The binder covers a mostly hydrophobic surface of ribosome-binding factor A from Oscillospiraceae. This surface takes in part of a β-sheet and its adjoining loops, flanked by the target's N-terminal and C-terminal helices.

Target sequence: MASTKIERLNEDIKRELISIVSQMKDPRLDCFLTIMRVETAPDLTNAKVHISVLEGDQACEDAIKALKKGQGFIRGELSKRLHIKRSPEFTFVKDEGAAYAQKINEILRNINKNDN

Starting design, an 82-residue minibinder: SILKLLAQPGQAEALKSGDKEKFQEFVKNVALKEMPKEEIIKMLKDPLVQEFFKNKFIAQGYSEKEAEELIKLMIKYIEEIQ

Co-folded model of the target and the binder:
Amino acid sequence: MASTKIERLNEDIKRELISIVSQMKDPRLDCFLTIMRVETAPDLTNAKVHISVLEGDQACEDAIKALKKGQGFIRGELSKRLHIKRSPEFTFVKDEGAAYAQKINEILRNINKNDN
Amino acid sequence: SILKLLAQPGQAEALKSGDKEKFQEFVKNVALKEMPKEEIIKMLKDPLVQEFFKNKFIAQGYSEKEAEELIKLMIKYIEEIQ
């Protein structure tokens, strides 16, 4: 039961974060950003959000800075949408499991460059 | 970019409604002008690209399961283009 509850919370948070972030207007978030997974601590006070950005490592770090700056907005929106009194504090990090995908993305960037 | 074109809500609507011909006509008339069919399929099979599309479809209101199904249909319908 406890693992199912946390799994559902992670799914709900991920879904709402995707929507909330899509509405944010910081220029550093105008990129091909993907929320890969959410890991909420068992005491529900903190959650790690794993981010990947197709444009590469520098764009990902810039997006993380924008998300960190917007944490108050993100948490406020999340509390309203999930009907909870207090959202966890979010730590936005680069997804470490994307190393293989970064190799493939170099190929994709070459294809997209040819389109422009 | 091709990623933005394929992620537009019109594509998800065509896939969800089973309108294979509408989706395939978009791919033929727009996406294939940007890159070859084989390269589009290779791109769509990339796990990071699949997660990107999953995020975009979820932002459009689809469930995670629906988004996964839409991605599979997208690949299938593109593979079937003559």

Most of the starting interface comes from binder helix 5. Its L48 rests on target M36 and A101, E51 forms a salt bridge with target K14, F52 meets target F32, and N55 and I58 lie against target I18. Changes in binding are judged by a computed score for the predicted interface, so neither the structures nor the outcomes are experimental measurements. Each candidate is made from, and compared with, the best design so far, called the template.

## Candidate 1: E51L

E51L, in helix 5, is inferior by the score. The glutamate pairs with target K14 and leans on target M36, whereas the leucine variant cannot be placed on the target with confidence. Leucine could in principle offer the methionine a hydrophobic partner, but glutamate's charge and shape appear better suited to this spot beside a lysine.

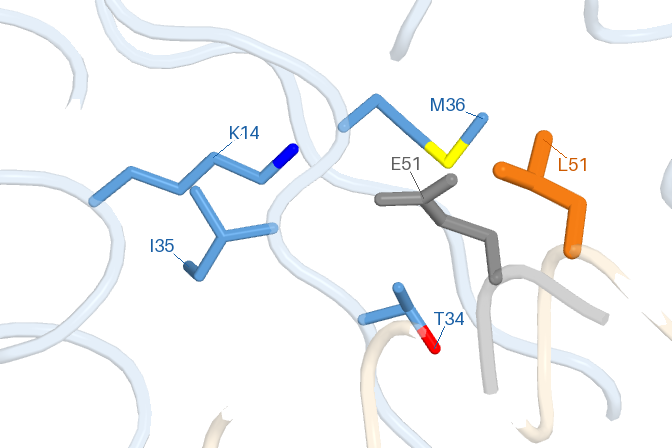
E51L near target K14, T34, I35 and M36, with the old side chain in gray, the new one in orange and target residues in blue. Throughout, dashed lines are the polar contacts of just the one model drawn; a bond that most other predictions lack is treated as absent in the text.

## Candidate 2: P47T

P47T is superior by the score and joins the template. Neither proline nor threonine makes a lasting contact with the target from this position at the start of helix 5, so the contacts do not explain the gain. An effect on the local backbone is possible.

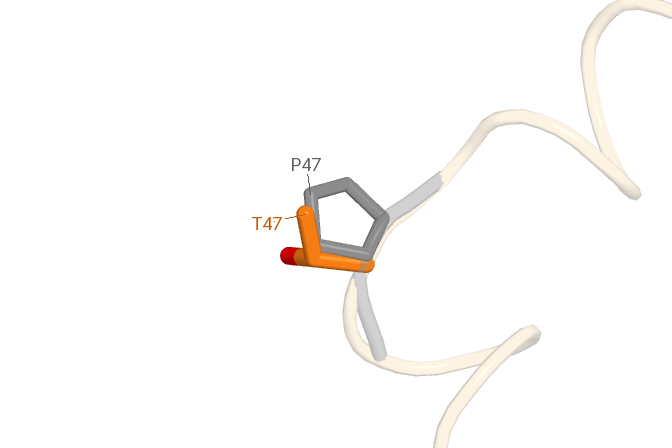
P47T, with the old binder laid onto the new pose and no target residue near enough to draw.

## Candidate 3: D46I

With D46I, in the loop before helix 5, the design is inferior by the score. The aspartate has no consistent target partner in this template. Isoleucine grazes target I104, and binder L48 picks up packing on target A101. Aspartate often stabilizes the start of a helix, and losing such a role might outweigh these small additions.

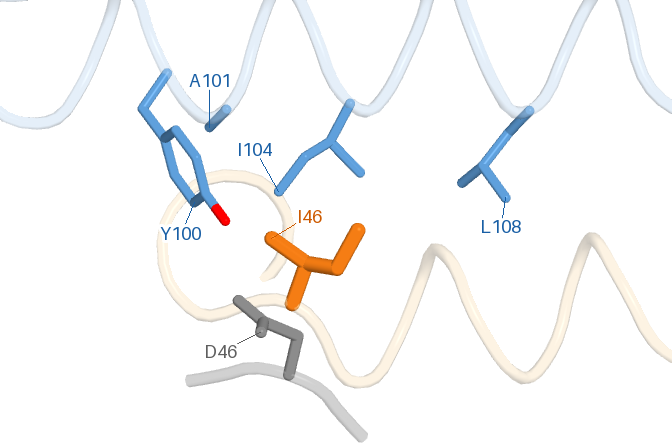
D46I beside target Y100, A101, I104 and L108.

## Candidate 4: K56F

K56F, in helix 5, is far inferior by the score. The lysine only brushes target C31 and F32, yet replacing it leaves the binder's placement uncertain. A phenyl ring might seem a natural partner for target F32, but it may be harder to accommodate here than a flexible, charged chain.

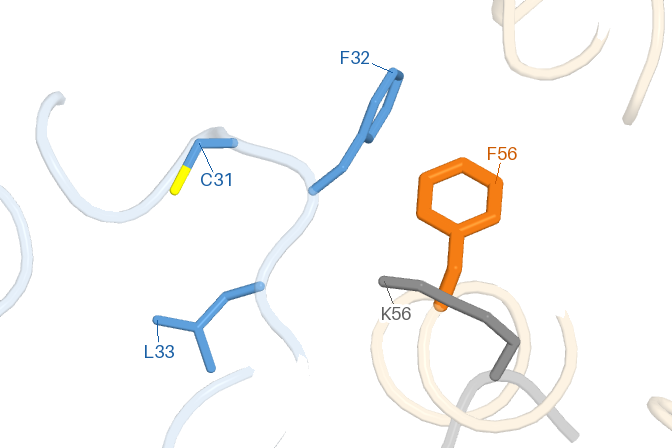
K56F beside target C31, F32 and L33.

## Candidate 5: A59G

By the score, A59G is inferior to the template. The alanine, late in helix 5, makes light contact with target I18 and S22, and the glycine variant has no reliable predicted pose. Glycine removes the methyl group and tends to loosen helices, and either effect could account for the loss.

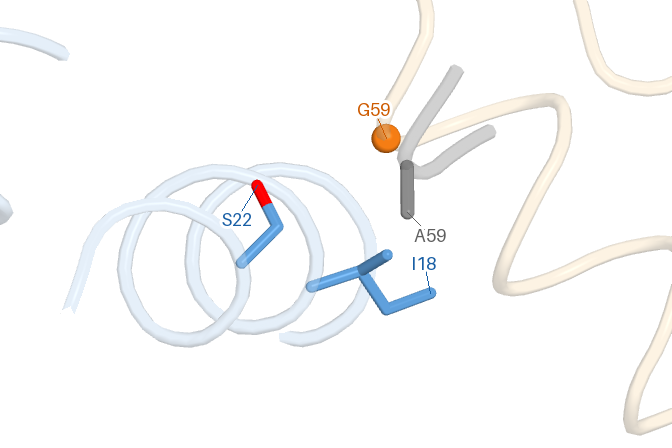
A59G with target I18 and S22.

## Candidate 6: K56Y

K56Y proves far inferior by the score. As with phenylalanine, the lysine's faint contact with target C31 and F32 gives way to an uncertain complex. Adding a hydroxyl does not rescue the ring, which suggests that the trouble lies in aromatic bulk or in the missing positive charge.

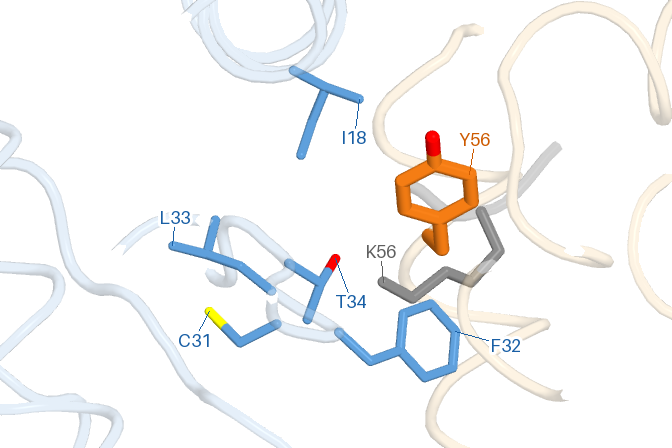
K56Y with target I18, C31, F32, L33 and T34.

## Candidate 7: E51Q and E64R

Together, E51Q and E64R are far inferior by the score. In the template, E51 engages target K14 and M36, while E64, in helix 6, has no stable target contact. The double mutant is not docked with confidence. Removing two negative charges and adding a positive one may be unfavorable near target K14 and R15, but the two mutations cannot be judged separately.

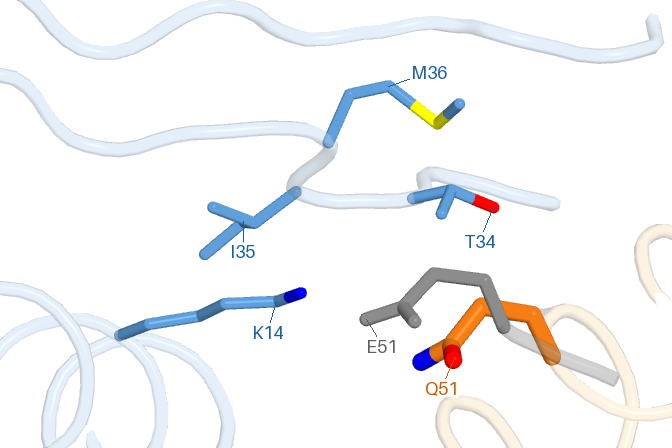
E51Q near target K14, T34, I35 and M36.

## Candidate 8: V49I and I71V

The pair V49I and I71V is superior by the score, and both are carried forward with P47T. In helix 5, V49 only skims target Y100 and I104, whereas the larger isoleucine packs against target I107. Position 71, in helix 6, has no regular target partner before or after.

The binder also shifts, bringing its L3 onto target I111 and its L48 onto target L54 and I104. Fuller hydrophobic contact with the target's C-terminal helix is a plausible reason for the gain, though the credit belongs to the pair.

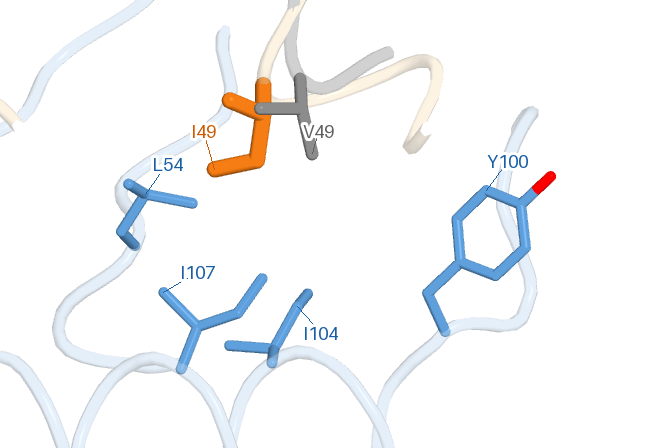
V49I with target L54, Y100, I104 and I107.

## Candidate 9: F52W

F52W is far superior by the score and becomes part of the template. Both rings lie against target F32 from the middle of helix 5. The gain comes even though binder L3 leaves target I111, binder I49 leaves target I107, and binder D46 loses a salt bridge to target K103. No new partner explains it, but the broader indole ring may cover the surface around target F32 more fully.

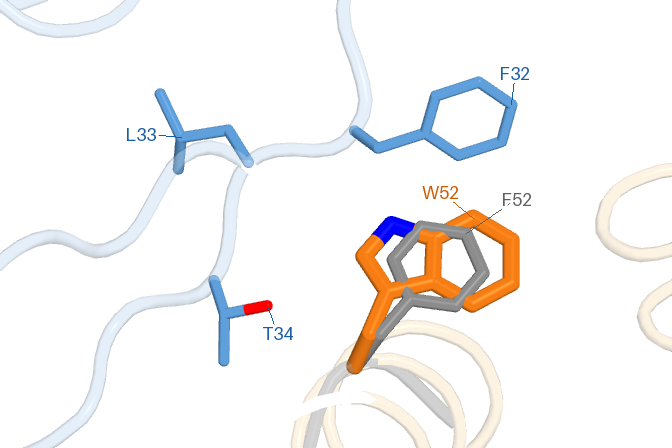
F52W beside target F32, L33 and T34.

## Candidate 10: W52L

The W52L candidate is far inferior by the score. Tryptophan rests on target F32, and with leucine the prediction no longer settles on a dependable arrangement. Hydrophobicity alone seems insufficient at this position, which probably needs a broad, flat ring.

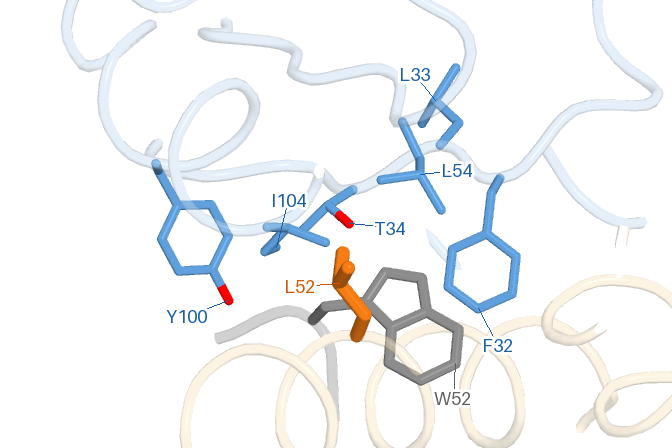
W52L with target F32, L33, T34, L54, Y100 and I104.

## Candidate 11: W52L and N55A

Combining W52L with N55A gives a design that is far inferior by the score. It removes both the ring on target F32 and an asparagine that fits against target I18 and T34 and hydrogen bonds to the backbone of target I35. The resulting pose is uncertain. Because W52L alone already costs so much, this says little about the asparagine's own worth.

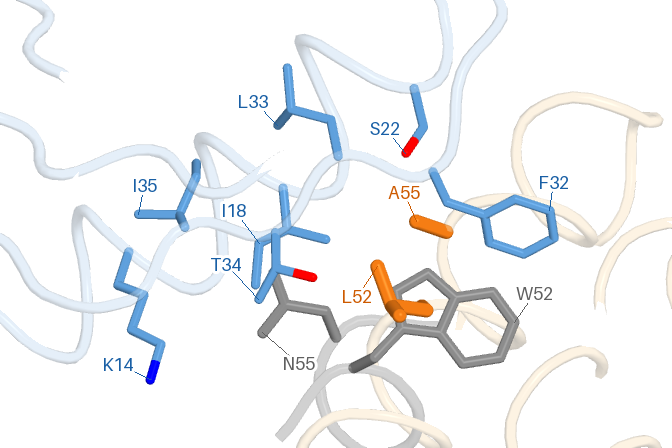
W52L and N55A with target residues including I18, F32, T34 and I35.

## Candidate 12: M43Y and N55W

M43Y with N55W is far inferior by the score. M43, in helix 4, just reaches target L108, while N55 holds the hydrogen bond to the target I35 backbone. No trustworthy placement emerges for the mutant. Tryptophan is unlikely to reproduce the small amide's fit against the strand, although the tyrosine may share the blame.

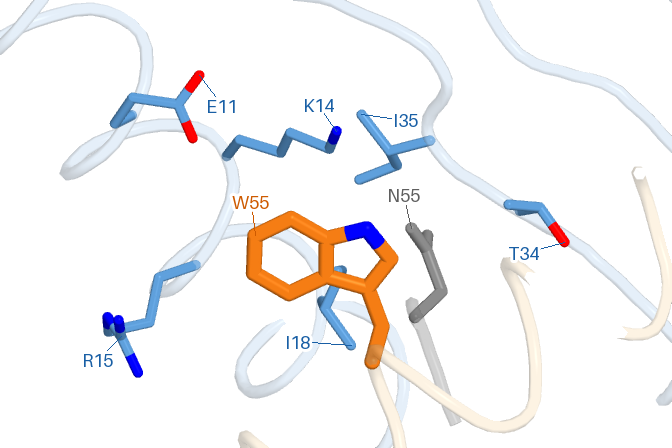
N55W among target E11, K14, R15, I18, T34 and I35.

## Candidate 13: L48W

By the score, L48W is far inferior. The leucine sits against target M36, A98 and A101, where the sheet meets the C-terminal helix. Tryptophan keeps M36 but trades the two alanines for target T34, S52, L54 and Y100, with a hydrogen bond to S52. Binder E51 also gains contact with target T34 and a salt bridge to target K14, which the template by now lacks.

Wider contact is therefore no guarantee of improvement. Leucine probably fits a shallow hollow over the alanines that the rigid ring cannot occupy.

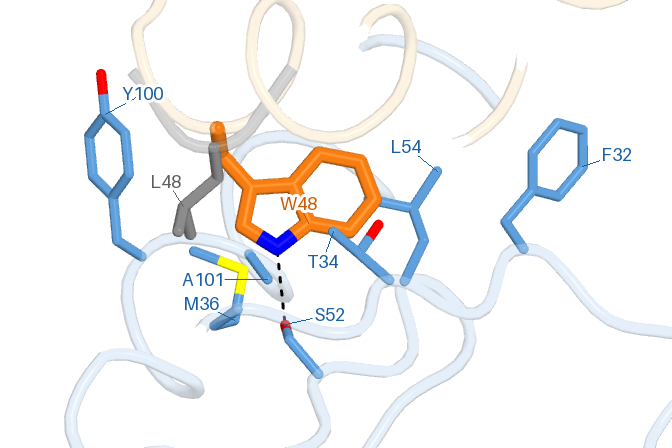
L48W among target F32, T34, M36, S52, L54, Y100 and A101.

## Candidate 14: L48H

L48H is inferior by the score. Histidine retains target M36 and reaches target Y100, and binder E51 again gains target K14 and T34. Like tryptophan, though, it gives up target A98 and A101. The smaller ring costs less, but both results point to a preference for a branched aliphatic side chain.

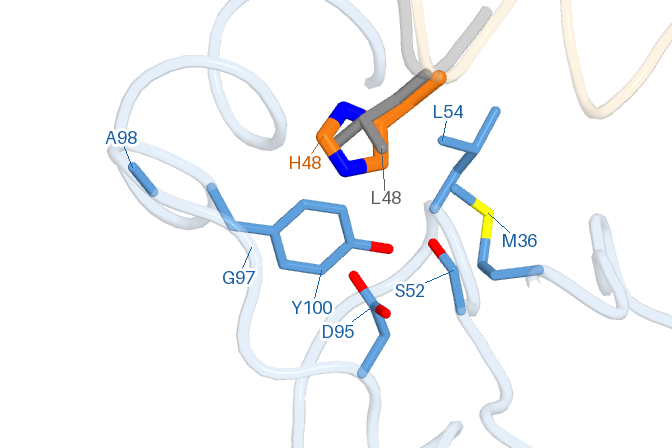
L48H with target residues including M36, S52, L54, A98 and Y100.

## Candidate 15: E34Y and W52V

The design carrying E34Y and W52V is far inferior by the score. In helix 3, E34Y removes a negative charge close to target D115 and leaves a tyrosine that grazes target N116. Valine at position 52 touches target F32 and T34. The pose shifts, so that binder K4 and D46 form salt bridges with target E55 and K103 respectively, binder L48 reaches target Y100, and binder I58 loses target R15.

Losing the indole is the likelier cause, given W52L, but neither mutation is tested alone.

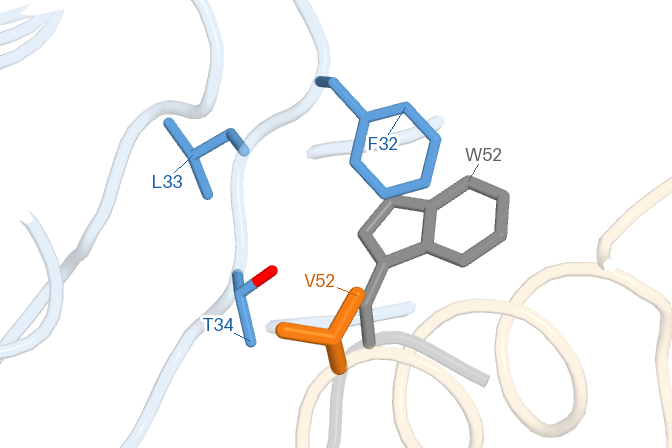
W52V beside target F32, L33 and T34.

## Candidate 16: E51Y

E51Y comes out far inferior by the score. The glutamate lies against target M36, while tyrosine makes only glancing contact with target T34 and M36. Since E51 has no steady salt bridge in this template, a broken ion pair cannot be the whole explanation. As with E51L, glutamate's flexible shape and its charge near a basic patch may both matter.

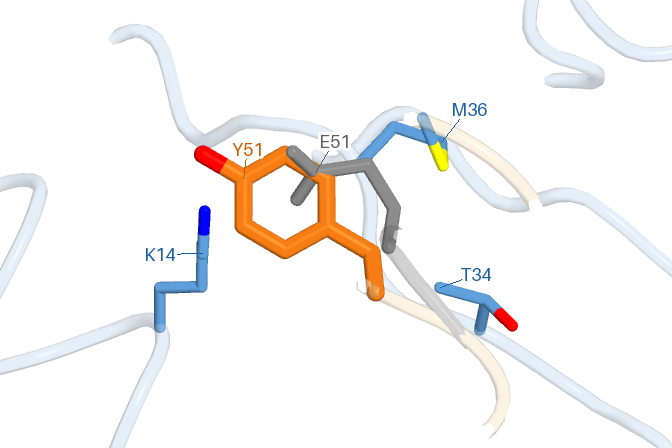
E51Y near target K14, T34 and M36.

## Candidate 17: L3R

L3R, in helix 1, is far inferior by the score. Leucine spans target F32 and L108, linking a loop to the C-terminal helix, whereas arginine keeps only F32. The lost packing and the presence of a charge on a hydrophobic patch are both likely costs.

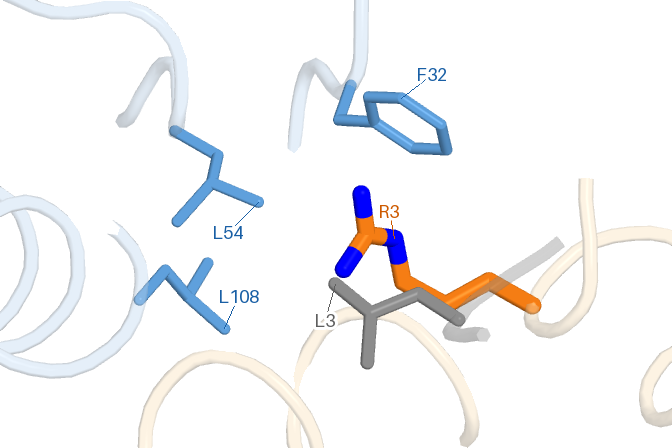
L3R with target F32, L54 and L108.

## Candidate 18: W52L and V71I

W52L paired with the reversion V71I is far inferior by the score. The template's W52 lies on target F32, its V71 has no persistent target contact, and the mutant cannot be positioned reliably. The result resembles W52L alone, so restoring the isoleucine does not make up for the missing ring.

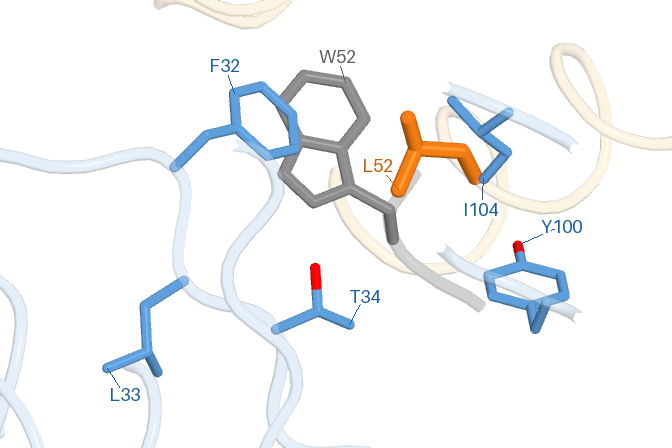
W52L with target F32, L33, T34, Y100 and I104.

## Candidate 19: M43F and D46M

M43F and D46M together are far inferior by the score. Where M43 merely brushes target L108, phenylalanine packs against target I107, L108 and I111. Position 46 trades target I104 for I107, and binder L48 gains target Y100. The added contacts do not explain the loss. As with D46I, a hydrophobic residue replaces the loop aspartate, which hints at a structural role for it, but M43F may also contribute.

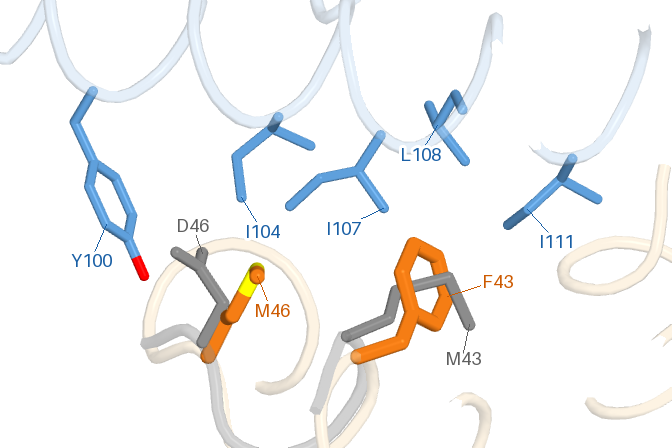
M43F and D46M beside target Y100, I104, I107, L108 and I111.

## The resulting design

The best design is candidate 9, which carries P47T, V49I, F52W and I71V. It is far superior to the starting design by the score, and its interface is predicted with confidence.

Final sequence: SILKLLAQPGQAEALKSGDKEKFQEFVKNVALKEMPKEEIIKMLKDTLIQEWFKNKFIAQGYSEKEAEELVKLMIKYIEEIQ

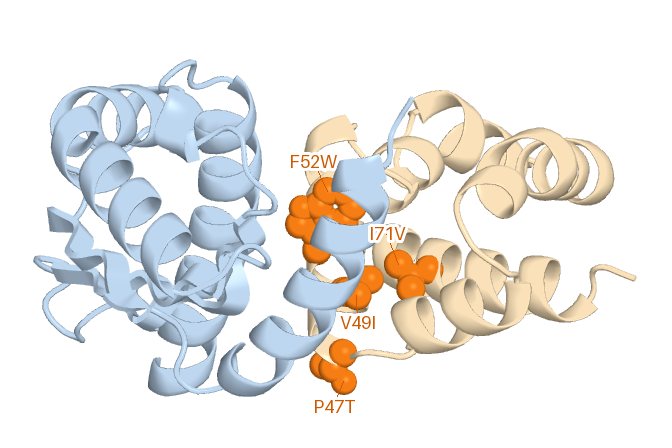
The whole final complex, with the target in pale blue, the binder in pale orange and the side chains that differ from the start as orange spheres.

## What the target wants

The predictions favor a binder helix that presents a large aromatic ring to target F32. At position 52, tryptophan does far better than phenylalanine, and every design with leucine or valine there falls far behind the tryptophan template. Around it, aliphatic side chains are favored: binder L48 on target M36, A98 and A101, and binder L3 across target F32 and L108. Binder I49 on target I104 and binder I58 on target R15 and I18 extend this packing, though neither is tested alone.

Among polar positions, the predictions favor keeping the binder's D46, E51 and K56. The best design also retains N55, hydrogen bonded to the target I35 backbone, and E64, which ends up in a salt bridge with target K14. These two are changed only in double mutants, so their individual value is less certain.

The changes to avoid are rings at binder positions 48 and 56, hydrophobic replacements at 46 and 51, arginine at 3 and glycine at 59. Several bulkier side chains touch more of the target and still fare worse, so the predictions appear to reward a close fit at each position more than added contact.